# Nanobody variants against a DUF3368 domain-containing protein

The target is a DUF3368 domain-containing protein from Gammaproteobacteria.

Target sequence: MIVIADSSALVAIATYQGLDWLEHLFGRVLVPTAVYNEVCTQGKSQASQLKAYLEGRVRTVNLSAFGLQKTAGLGAGELEAIALYKLENAQLLLIDDQKAKKSAFANGLETLGSVGLLLLAKEEGLIQEVRSRLMLLEQSDIYLSSKLIEQILQAANE

Starting nanobody sequence: QVQLVESGGALVQPGGSLRLSCAASGFTSIISVMRWYRQAPGKEREWVAGIDLLDGFKKYEDSVKGRFTISRDDARNTVYLQMNSLKPEDTAVYYCAKGEIRRDRTGDEYWGQGTQVTVSS

In silico complex, binder last:
Amino acid sequence: MIVIADSSALVAIATYQGLDWLEHLFGRVLVPTAVYNEVCTQGKSQASQLKAYLEGRVRTVNLSAFGLQKTAGLGAGELEAIALYKLENAQLLLIDDQKAKKSAFANGLETLGSVGLLLLAKEEGLIQEVRSRLMLLEQSDIYLSSKLIEQILQAANE
Amino acid sequence: QVQLVESGGALVQPGGSLRLSCAASGFTSIISVMRWYRQAPGKEREWVAGIDLLDGFKKYEDSVKGRFTISRDDARNTVYLQMNSLKPEDTAVYYCAKGEIRRDRTGDEYWGQGTQVTVSS
């Protein structure tokens, strides 16, 4: 399976220490150049971990070649991720931004958020509880709504 | 195995409203998307709306935006499609489907049997 990852999802996954699960769950993870630049070279909190993880996983994509639907408010990283998904015939886009999820659906892409990945990791036996990983997110600058936290814990039976 | 049952299809006049239900039973992955599709006579099945059951994210096909609303009741494992300002062009069999994400692949689609919506004067 080929999975494309967007910036905010990668940062969340790195924050709860889940990067090592991605090859177990999916196999190959790729990112476009714009996403790499956003998470590795712009002073982000997880830059060192992500720089090491993303070695050999970065791909260049030409947006004009894909005729993507214009969507206001999408950054270069999100547009390139959608284009790379099509170029690689990928099966999943890791993405958290709601505007970007809407654009991905409009382009026929399958998506998974960083918190959905956490639930999948528990279902596959890679972790015993999602609660400890959610605490790592709560201790960071990443916002999680109380409704989403409640739904995740209920879905995980915790 | 997941089973999906649609209900609420009816004959209605143009401008009317209906609420479709998709009740799910059985269990598979907890990471899933529920989608509504429709198929008019002599046409290909087309996507109408979808909802991510984990975070509540919703999306609509352009021709139904502002008229149709997807929602859910987690306690009943049921997804709804509220259809307002119905037009003859909305006449179709409506299907719900469940997509799941699993290890090593995206999930399989589970489908209901469909419910008929007819909009005519």

All structures and binding outcomes here are computed predictions, with no experiment behind them.

## 1. Binder positions 57 and 101

Binding-wise, the variant with phenylalanine 57 to tyrosine and isoleucine 101 to tyrosine is predicted to be severely impaired. In the starting design, Phe57 in CDR2 lies against target Lys101, Lys102 and Phe105, while Ile101 in CDR3 meets target Leu92 and Leu112. The variant cannot be placed reliably on the target. Added bulk or polarity at either site could be responsible, and the starting design remains the running best.

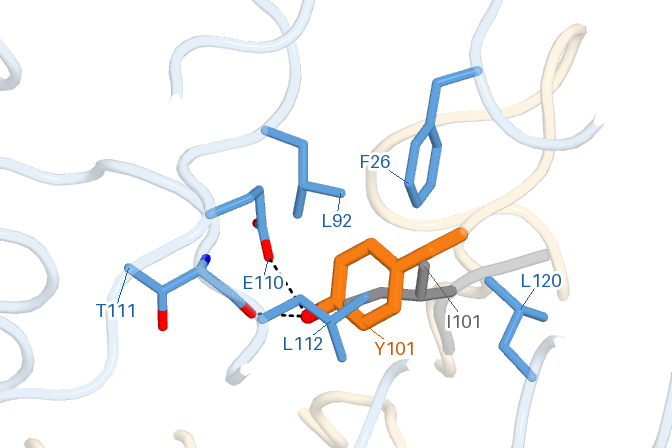
Isoleucine 101 to tyrosine, with the old side chain in gray, the new one in orange, and target residues including Leu92 and Leu112 in blue. The close-ups each come from a single predicted structure, whose polar contacts are dashed; the text follows the consensus of the predictions, so the two can differ.

## 2. Binder positions 28 and 31

Against the running best, the variant with threonine 28 to glutamate and isoleucine 31 to threonine is predicted to bind more weakly. In CDR1, Thr28 has no consistent partner, whereas Ile31 rests on target Leu119 and Leu120. No dependable pose emerges for the variant. A small polar residue probably suits those leucines poorly, although the new charge may also contribute. Neither replacement is kept.

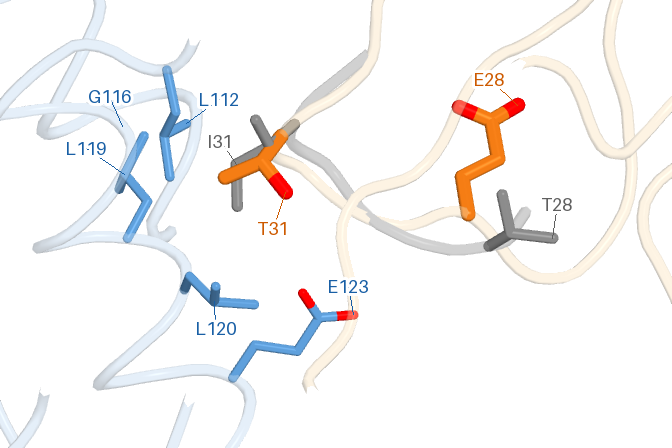
Threonine 28 to glutamate and isoleucine 31 to threonine, with target Leu119, Leu120 and Glu123.

## 3. Binder positions 31 and 58

After isoleucine 31 to leucine and lysine 58 to threonine, the predicted affinity is higher. Leu31 retains the contacts with target Leu119 and Leu120 and also reaches Gly116, while binder Leu54 gains target Leu148. Position 58 in CDR2 has no steady contact before or after. Leucine branches farther from the backbone and may fit this helix better, but the two effects are not separated. Both replacements enter the running best.

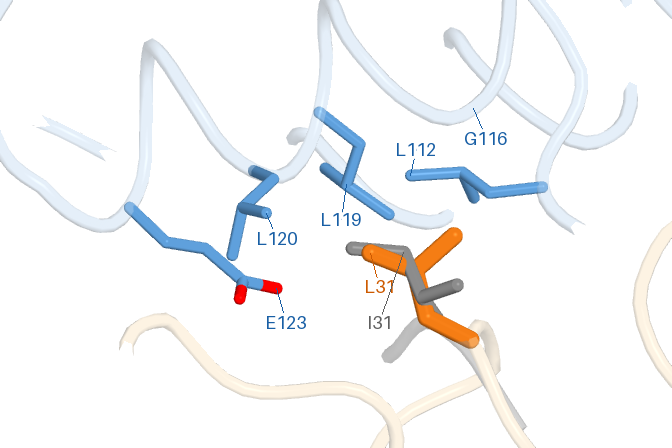
Isoleucine 31 to leucine, with target Gly116, Leu119 and Leu120.

## 4. Binder position 102

In the arginine 102 to phenylalanine variant, modelled binding is much weaker than in the running best. Arg102 in CDR3 only grazes target Met1 and Leu120, yet with phenylalanine the nanobody has no well-defined placement. Such light contacts do not explain the loss. Arginine stays.

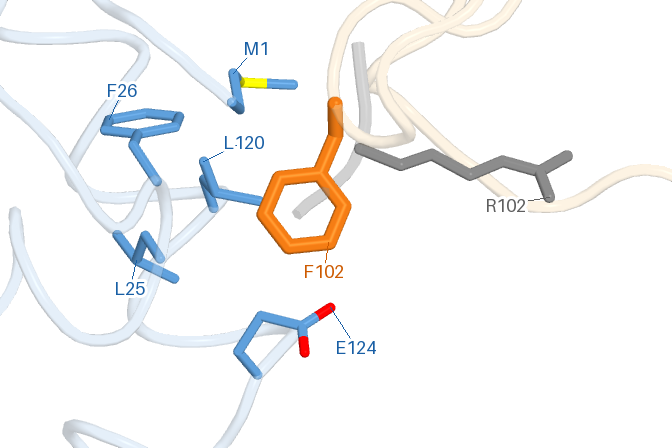
Arginine 102 to phenylalanine, with target Met1, Phe26, Leu120 and Glu124.

## 5. Binder positions 52 and 55

With aspartate 52 to tyrosine and aspartate 55 to asparagine, predicted binding is essentially unchanged. Both CDR2 aspartates form salt bridges with target Lys101 in the running best. The variant adopts a different pose: Tyr52 touches target Leu120 and Glu123, hydrogen bonding to the latter, and Asn55 hydrogen bonds to target Glu124 and the Leu25 backbone. The tie therefore says little about how these residues suit the original pose, and neither is kept.

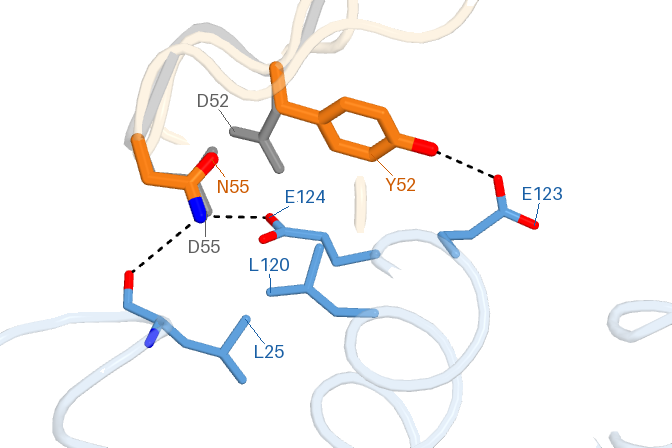
Aspartate 52 to tyrosine and aspartate 55 to asparagine, with target Leu25, Leu120, Glu123 and Glu124 and the old binder laid onto the new pose.

## 6. Binder position 54

Compared with the running best, the leucine 54 to aspartate variant is expected to bind far more weakly. Leu54 in CDR2 leans on target Leu148, and aspartate leaves the pose uncertain. The likely reason is the cost of stripping water from a carboxylate to set it against a nonpolar helix surface. The replacement is dropped.

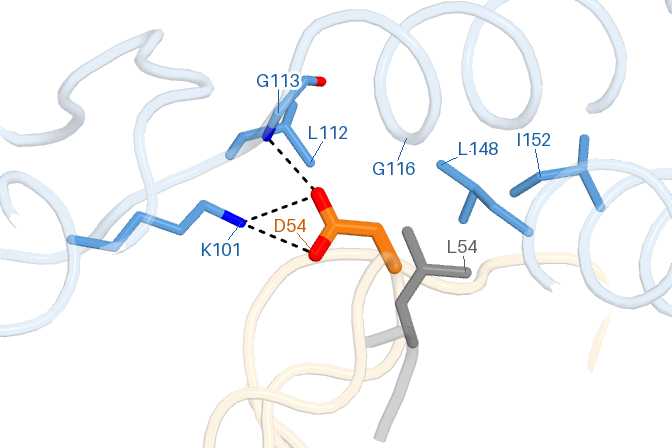
Leucine 54 to aspartate, with target Gly116, Leu148 and Ile152.

## 7. Binder position 57

After phenylalanine 57 to leucine, the computed affinity is much higher. Leucine touches the same target residues, Lys101, Lys102 and Phe105, but its neighbours adjust. Binder Asp52 trades its salt bridge with target Lys101 for contact with Phe105. Binder Asp55 settles against that lysine, Lys59 hydrogen bonds to the target Ala106 backbone, and Ile30 loses target Ala155. The smaller side chain may let CDR2 seat better in this sequence context. This variant becomes the running best.

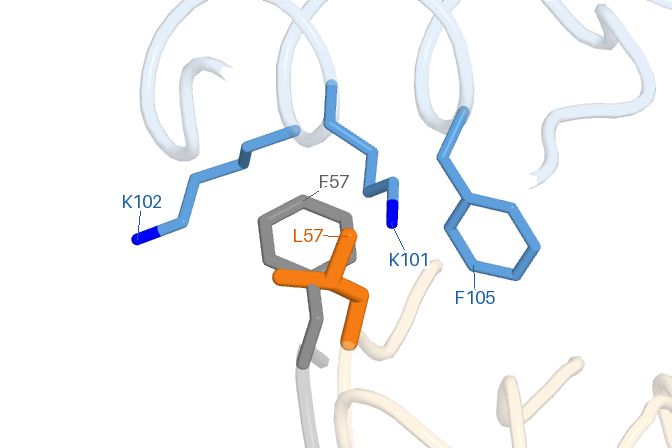
Phenylalanine 57 to leucine, with target Lys101, Lys102 and Phe105.

## 8. Binder position 33

In the valine 33 to serine variant, the predicted hold on the target is far weaker than in the running best. Val33 in CDR1 sits against target Phe105, whereas serine merely brushes target Glu110. Binder Ile30 regains target Ala155, but losing nonpolar cover for the aromatic ring appears to matter more. Valine stays.

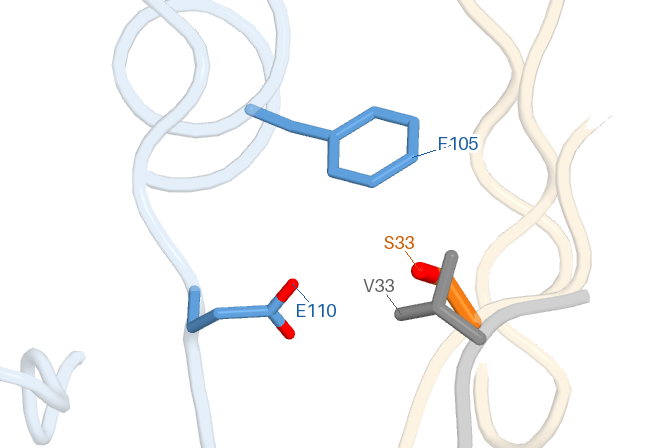
Valine 33 to serine, with target Phe105 and Glu110.

## 9. Binder position 29

Binding-wise, the serine 29 to proline variant is predicted to be greatly impaired. Ser29 in CDR1 hydrogen bonds to target Glu123, while proline has no donor and makes no lasting contact. Binder Ile30 gains target Leu119 and Ala155, but Leu54 loses target Leu148, and the backbones of Arg103 and Asp104 lose hydrogen bonds to target Glu124 and Leu25. The missing bond and a stiffer loop may shift the whole nanobody. Serine is retained.

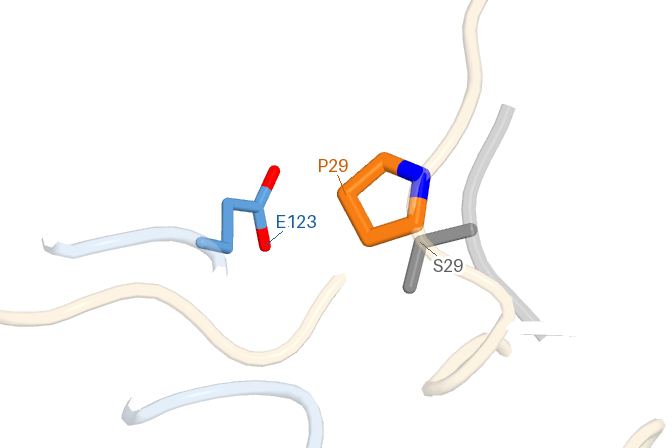
Serine 29 to proline, with target Glu123.

## 10. Binder position 102

Against the running best, the arginine 102 to tyrosine variant is modelled as binding more weakly. Arginine only skims target Phe26, Leu120 and Glu124, whereas tyrosine packs against that leucine and hydrogen bonds to the glutamate. Binder Ile30 also gains target Leu119 and Ala155. However, Leu54 leaves target Leu148 and Ile152, and Lys59 loses its hydrogen bond to target Ala106. The local gain seems to come at the expense of CDR2, so arginine stays.

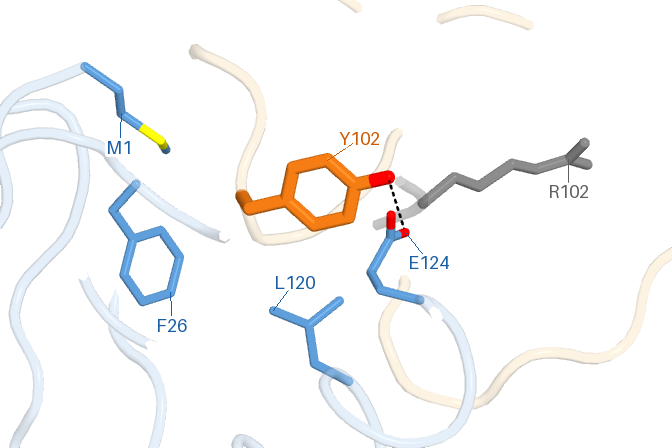
Arginine 102 to tyrosine, with target Phe26, Leu120 and Glu124 and the old binder laid onto the new pose.

## 11. Binder positions 57 and 101

After leucine 57 to threonine and isoleucine 101 to leucine, the predicted affinity is much lower. Thr57 keeps target Lys102 and Phe105 and hydrogen bonds to Gln98, but gives up Lys101. Binder Leu101 still meets target Leu92 and Leu112. Binder Asp52 and Asp55 gain polar contacts, while Lys59 and Arg103 lose hydrogen bonds to target Ala106 and Glu124. Either reduced nonpolar surface at 57 or altered branching at 101 could be responsible. Both replacements are dropped.

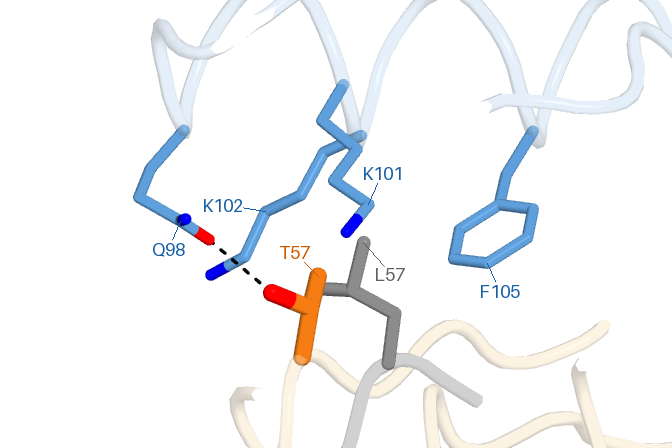
Leucine 57 to threonine, with target Gln98, Lys101, Lys102 and Phe105.

## 12. Binder positions 54 and 104

In the variant with leucine 54 to phenylalanine and aspartate 104 to leucine, computed binding is stronger than in the running best. Phe54 keeps target Leu148 and Ile152, adds Gly116 and Gln151, and makes a backbone hydrogen bond to that glutamine. In CDR3, Leu104 preserves the main-chain hydrogen bond with target Leu25 and adds packing against Leu25 and Phe26. Binder Ile30 recovers target Leu119 and Ala155. Each replacement plausibly buries more nonpolar surface, though neither can be credited alone. Both are carried forward.

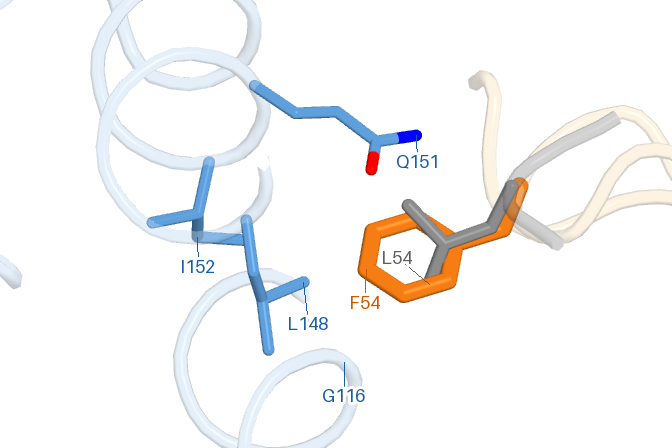
Leucine 54 to phenylalanine, with target Gly116, Leu148, Gln151 and Ile152.

## 13. Binder positions 52 and 57

With aspartate 52 to threonine and leucine 57 to phenylalanine, predicted binding is about the same. Threonine touches target Phe105 as aspartate does. Phe57 adds target Gln98 to the existing partners, while binder Phe54 loses target Gly116. The replacements may each be neutral or may offset one another, and the running best stands.

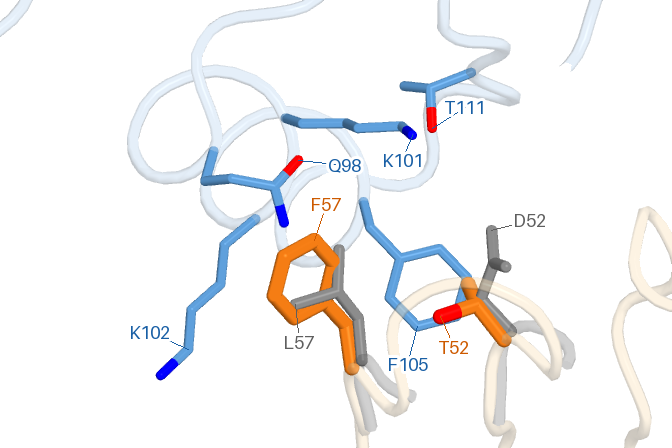
Aspartate 52 to threonine and leucine 57 to phenylalanine, with target Gln98, Lys101, Lys102 and Phe105.

## 14. Binder position 101

Compared with the running best, the isoleucine 101 to valine variant is expected to bind more weakly. Isoleucine spans target Leu92 and Leu112, but valine, one carbon smaller, reaches only Leu92. Binder Leu31 picks up target Leu112, while Ser29 loses its hydrogen bond to target Glu123 and Asp55 its packing against target Lys101. Valine probably underfills this site, and isoleucine stays.

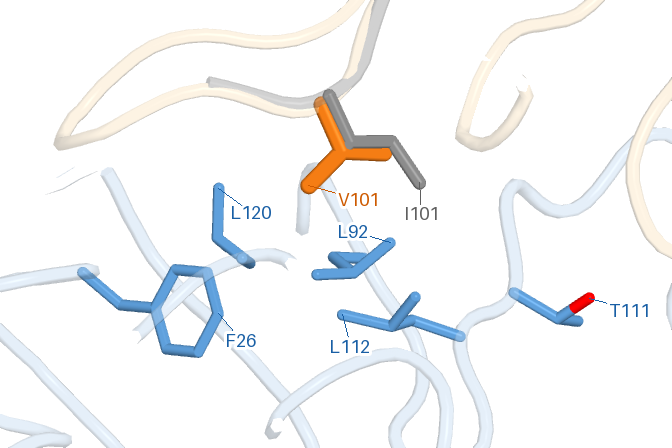
Isoleucine 101 to valine, with target Phe26, Leu92 and Leu112.

## 15. Binder position 52

After aspartate 52 to glutamine, the modelled affinity is much lower. Both side chains touch target Phe105, but with glutamine binder Val33 loses that ring, and Ile30 and Leu31 lose target Leu119 and Gly116 respectively. Gains elsewhere, including a salt bridge from Lys59 to target Glu110, do not compensate. In this pose, the longer side chain may push CDR1 out of position. Aspartate is retained.

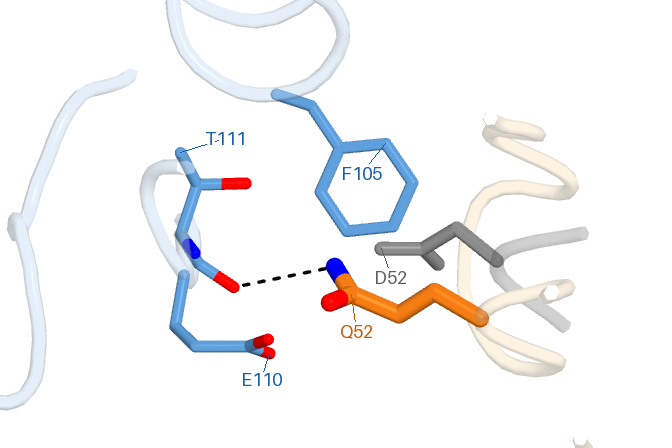
Aspartate 52 to glutamine, with target Phe105, Glu110 and Thr111.

## 16. Binder position 104

In the leucine 104 to phenylalanine variant, predicted binding is about as strong as in the running best. Phe104 keeps the main-chain hydrogen bond and extends from target Leu25 and Phe26 to His24 and Gly27. Binder Thr106 gains target Leu92, but Arg103 and Asp55 stop packing against target His24 and Lys101. Gains and losses appear to balance, and leucine stays.

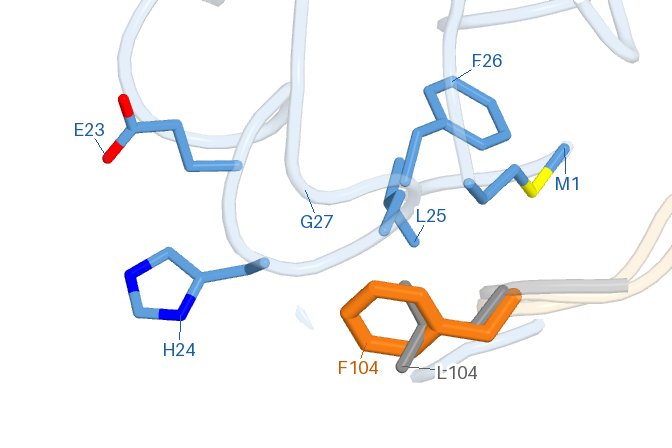
Leucine 104 to phenylalanine, with target His24, Leu25, Phe26 and Gly27.

## 17. Binder position 57

Binding-wise, the leucine 57 to phenylalanine variant is predicted to be improved. Both residues lie against target Lys101, Lys102 and Phe105, and binder Leu31 now adds target Leu112. The replacement is kept, reversing variant 7. The local contacts do not explain the reversal, but the arrival of binder Phe54 and Leu104 may have changed how CDR2 sits. Variant 13 differs from this one only by Thr52, suggesting that threonine cancels the benefit there.

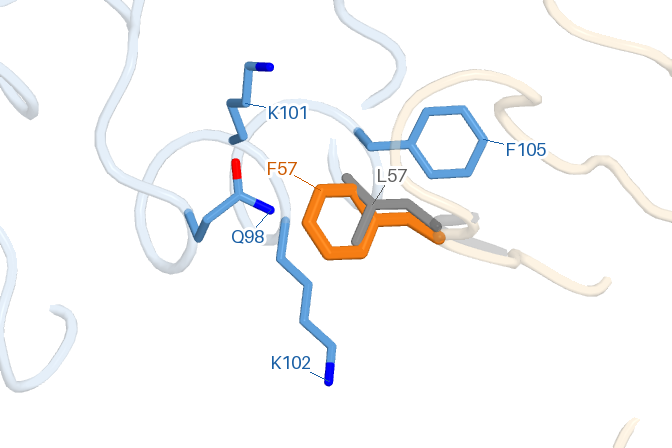
Leucine 57 to phenylalanine, with target Gln98, Lys101, Lys102 and Phe105.

## The final design and what the target favors

Variant 17 is the overall best and is predicted to bind far better than the starting design. It carries isoleucine 31 to leucine, leucine 54 to phenylalanine, lysine 58 to threonine and aspartate 104 to leucine.

Final sequence: QVQLVESGGALVQPGGSLRLSCAASGFTSILSVMRWYRQAPGKEREWVAGIDLFDGFTKYEDSVKGRFTISRDDARNTVYLQMNSLKPEDTAVYYCAKGEIRRLRTGDEYWGQGTQVTVSS

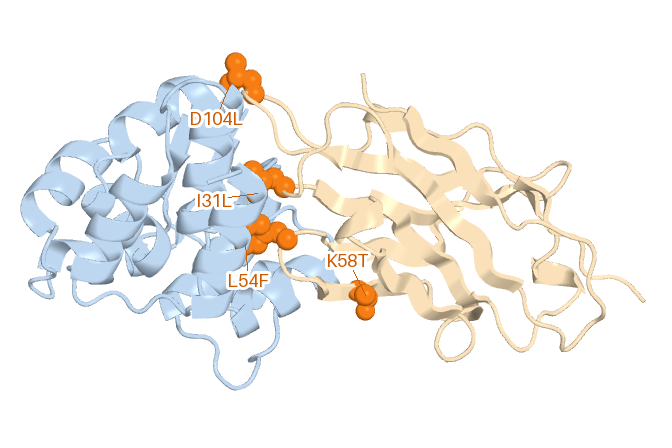
The final complex, with the target in pale blue, the binder in pale orange and the side chains that differ from the start as orange spheres.

The predictions favor well-fitted nonpolar side chains on all three binder loops. In CDR1, Ile30 and Leu31 cover the target helix around Leu119, and Val33 covers target Phe105. In CDR2, Phe54 meets target Leu148 and Ile152, while position 57 suits leucine or phenylalanine depending on context, with phenylalanine preferred in the final sequence. In CDR3, Ile101 spans target Leu92 and Leu112, and leucine or phenylalanine at 104 serves about equally against target Leu25 and Phe26.

The favored design also keeps polar links from binder Ser29, Arg35, Asp55, Lys59 and Arg103 to target Glu123, Glu110, Lys101, Ala106 and Glu124 respectively, and it retains binder Asp52 and Arg102.

On the binder, the predictions argue against proline at 29, serine at 33, glutamine at 52, aspartate at 54, valine at 101, and phenylalanine or tyrosine at 102. Threonine at 31 or 57, tyrosine at 57 or 101, and leucine at 101 are also suspect, though tested only in pairs. A new local contact is not expected to help when it loosens another loop's hold on the target.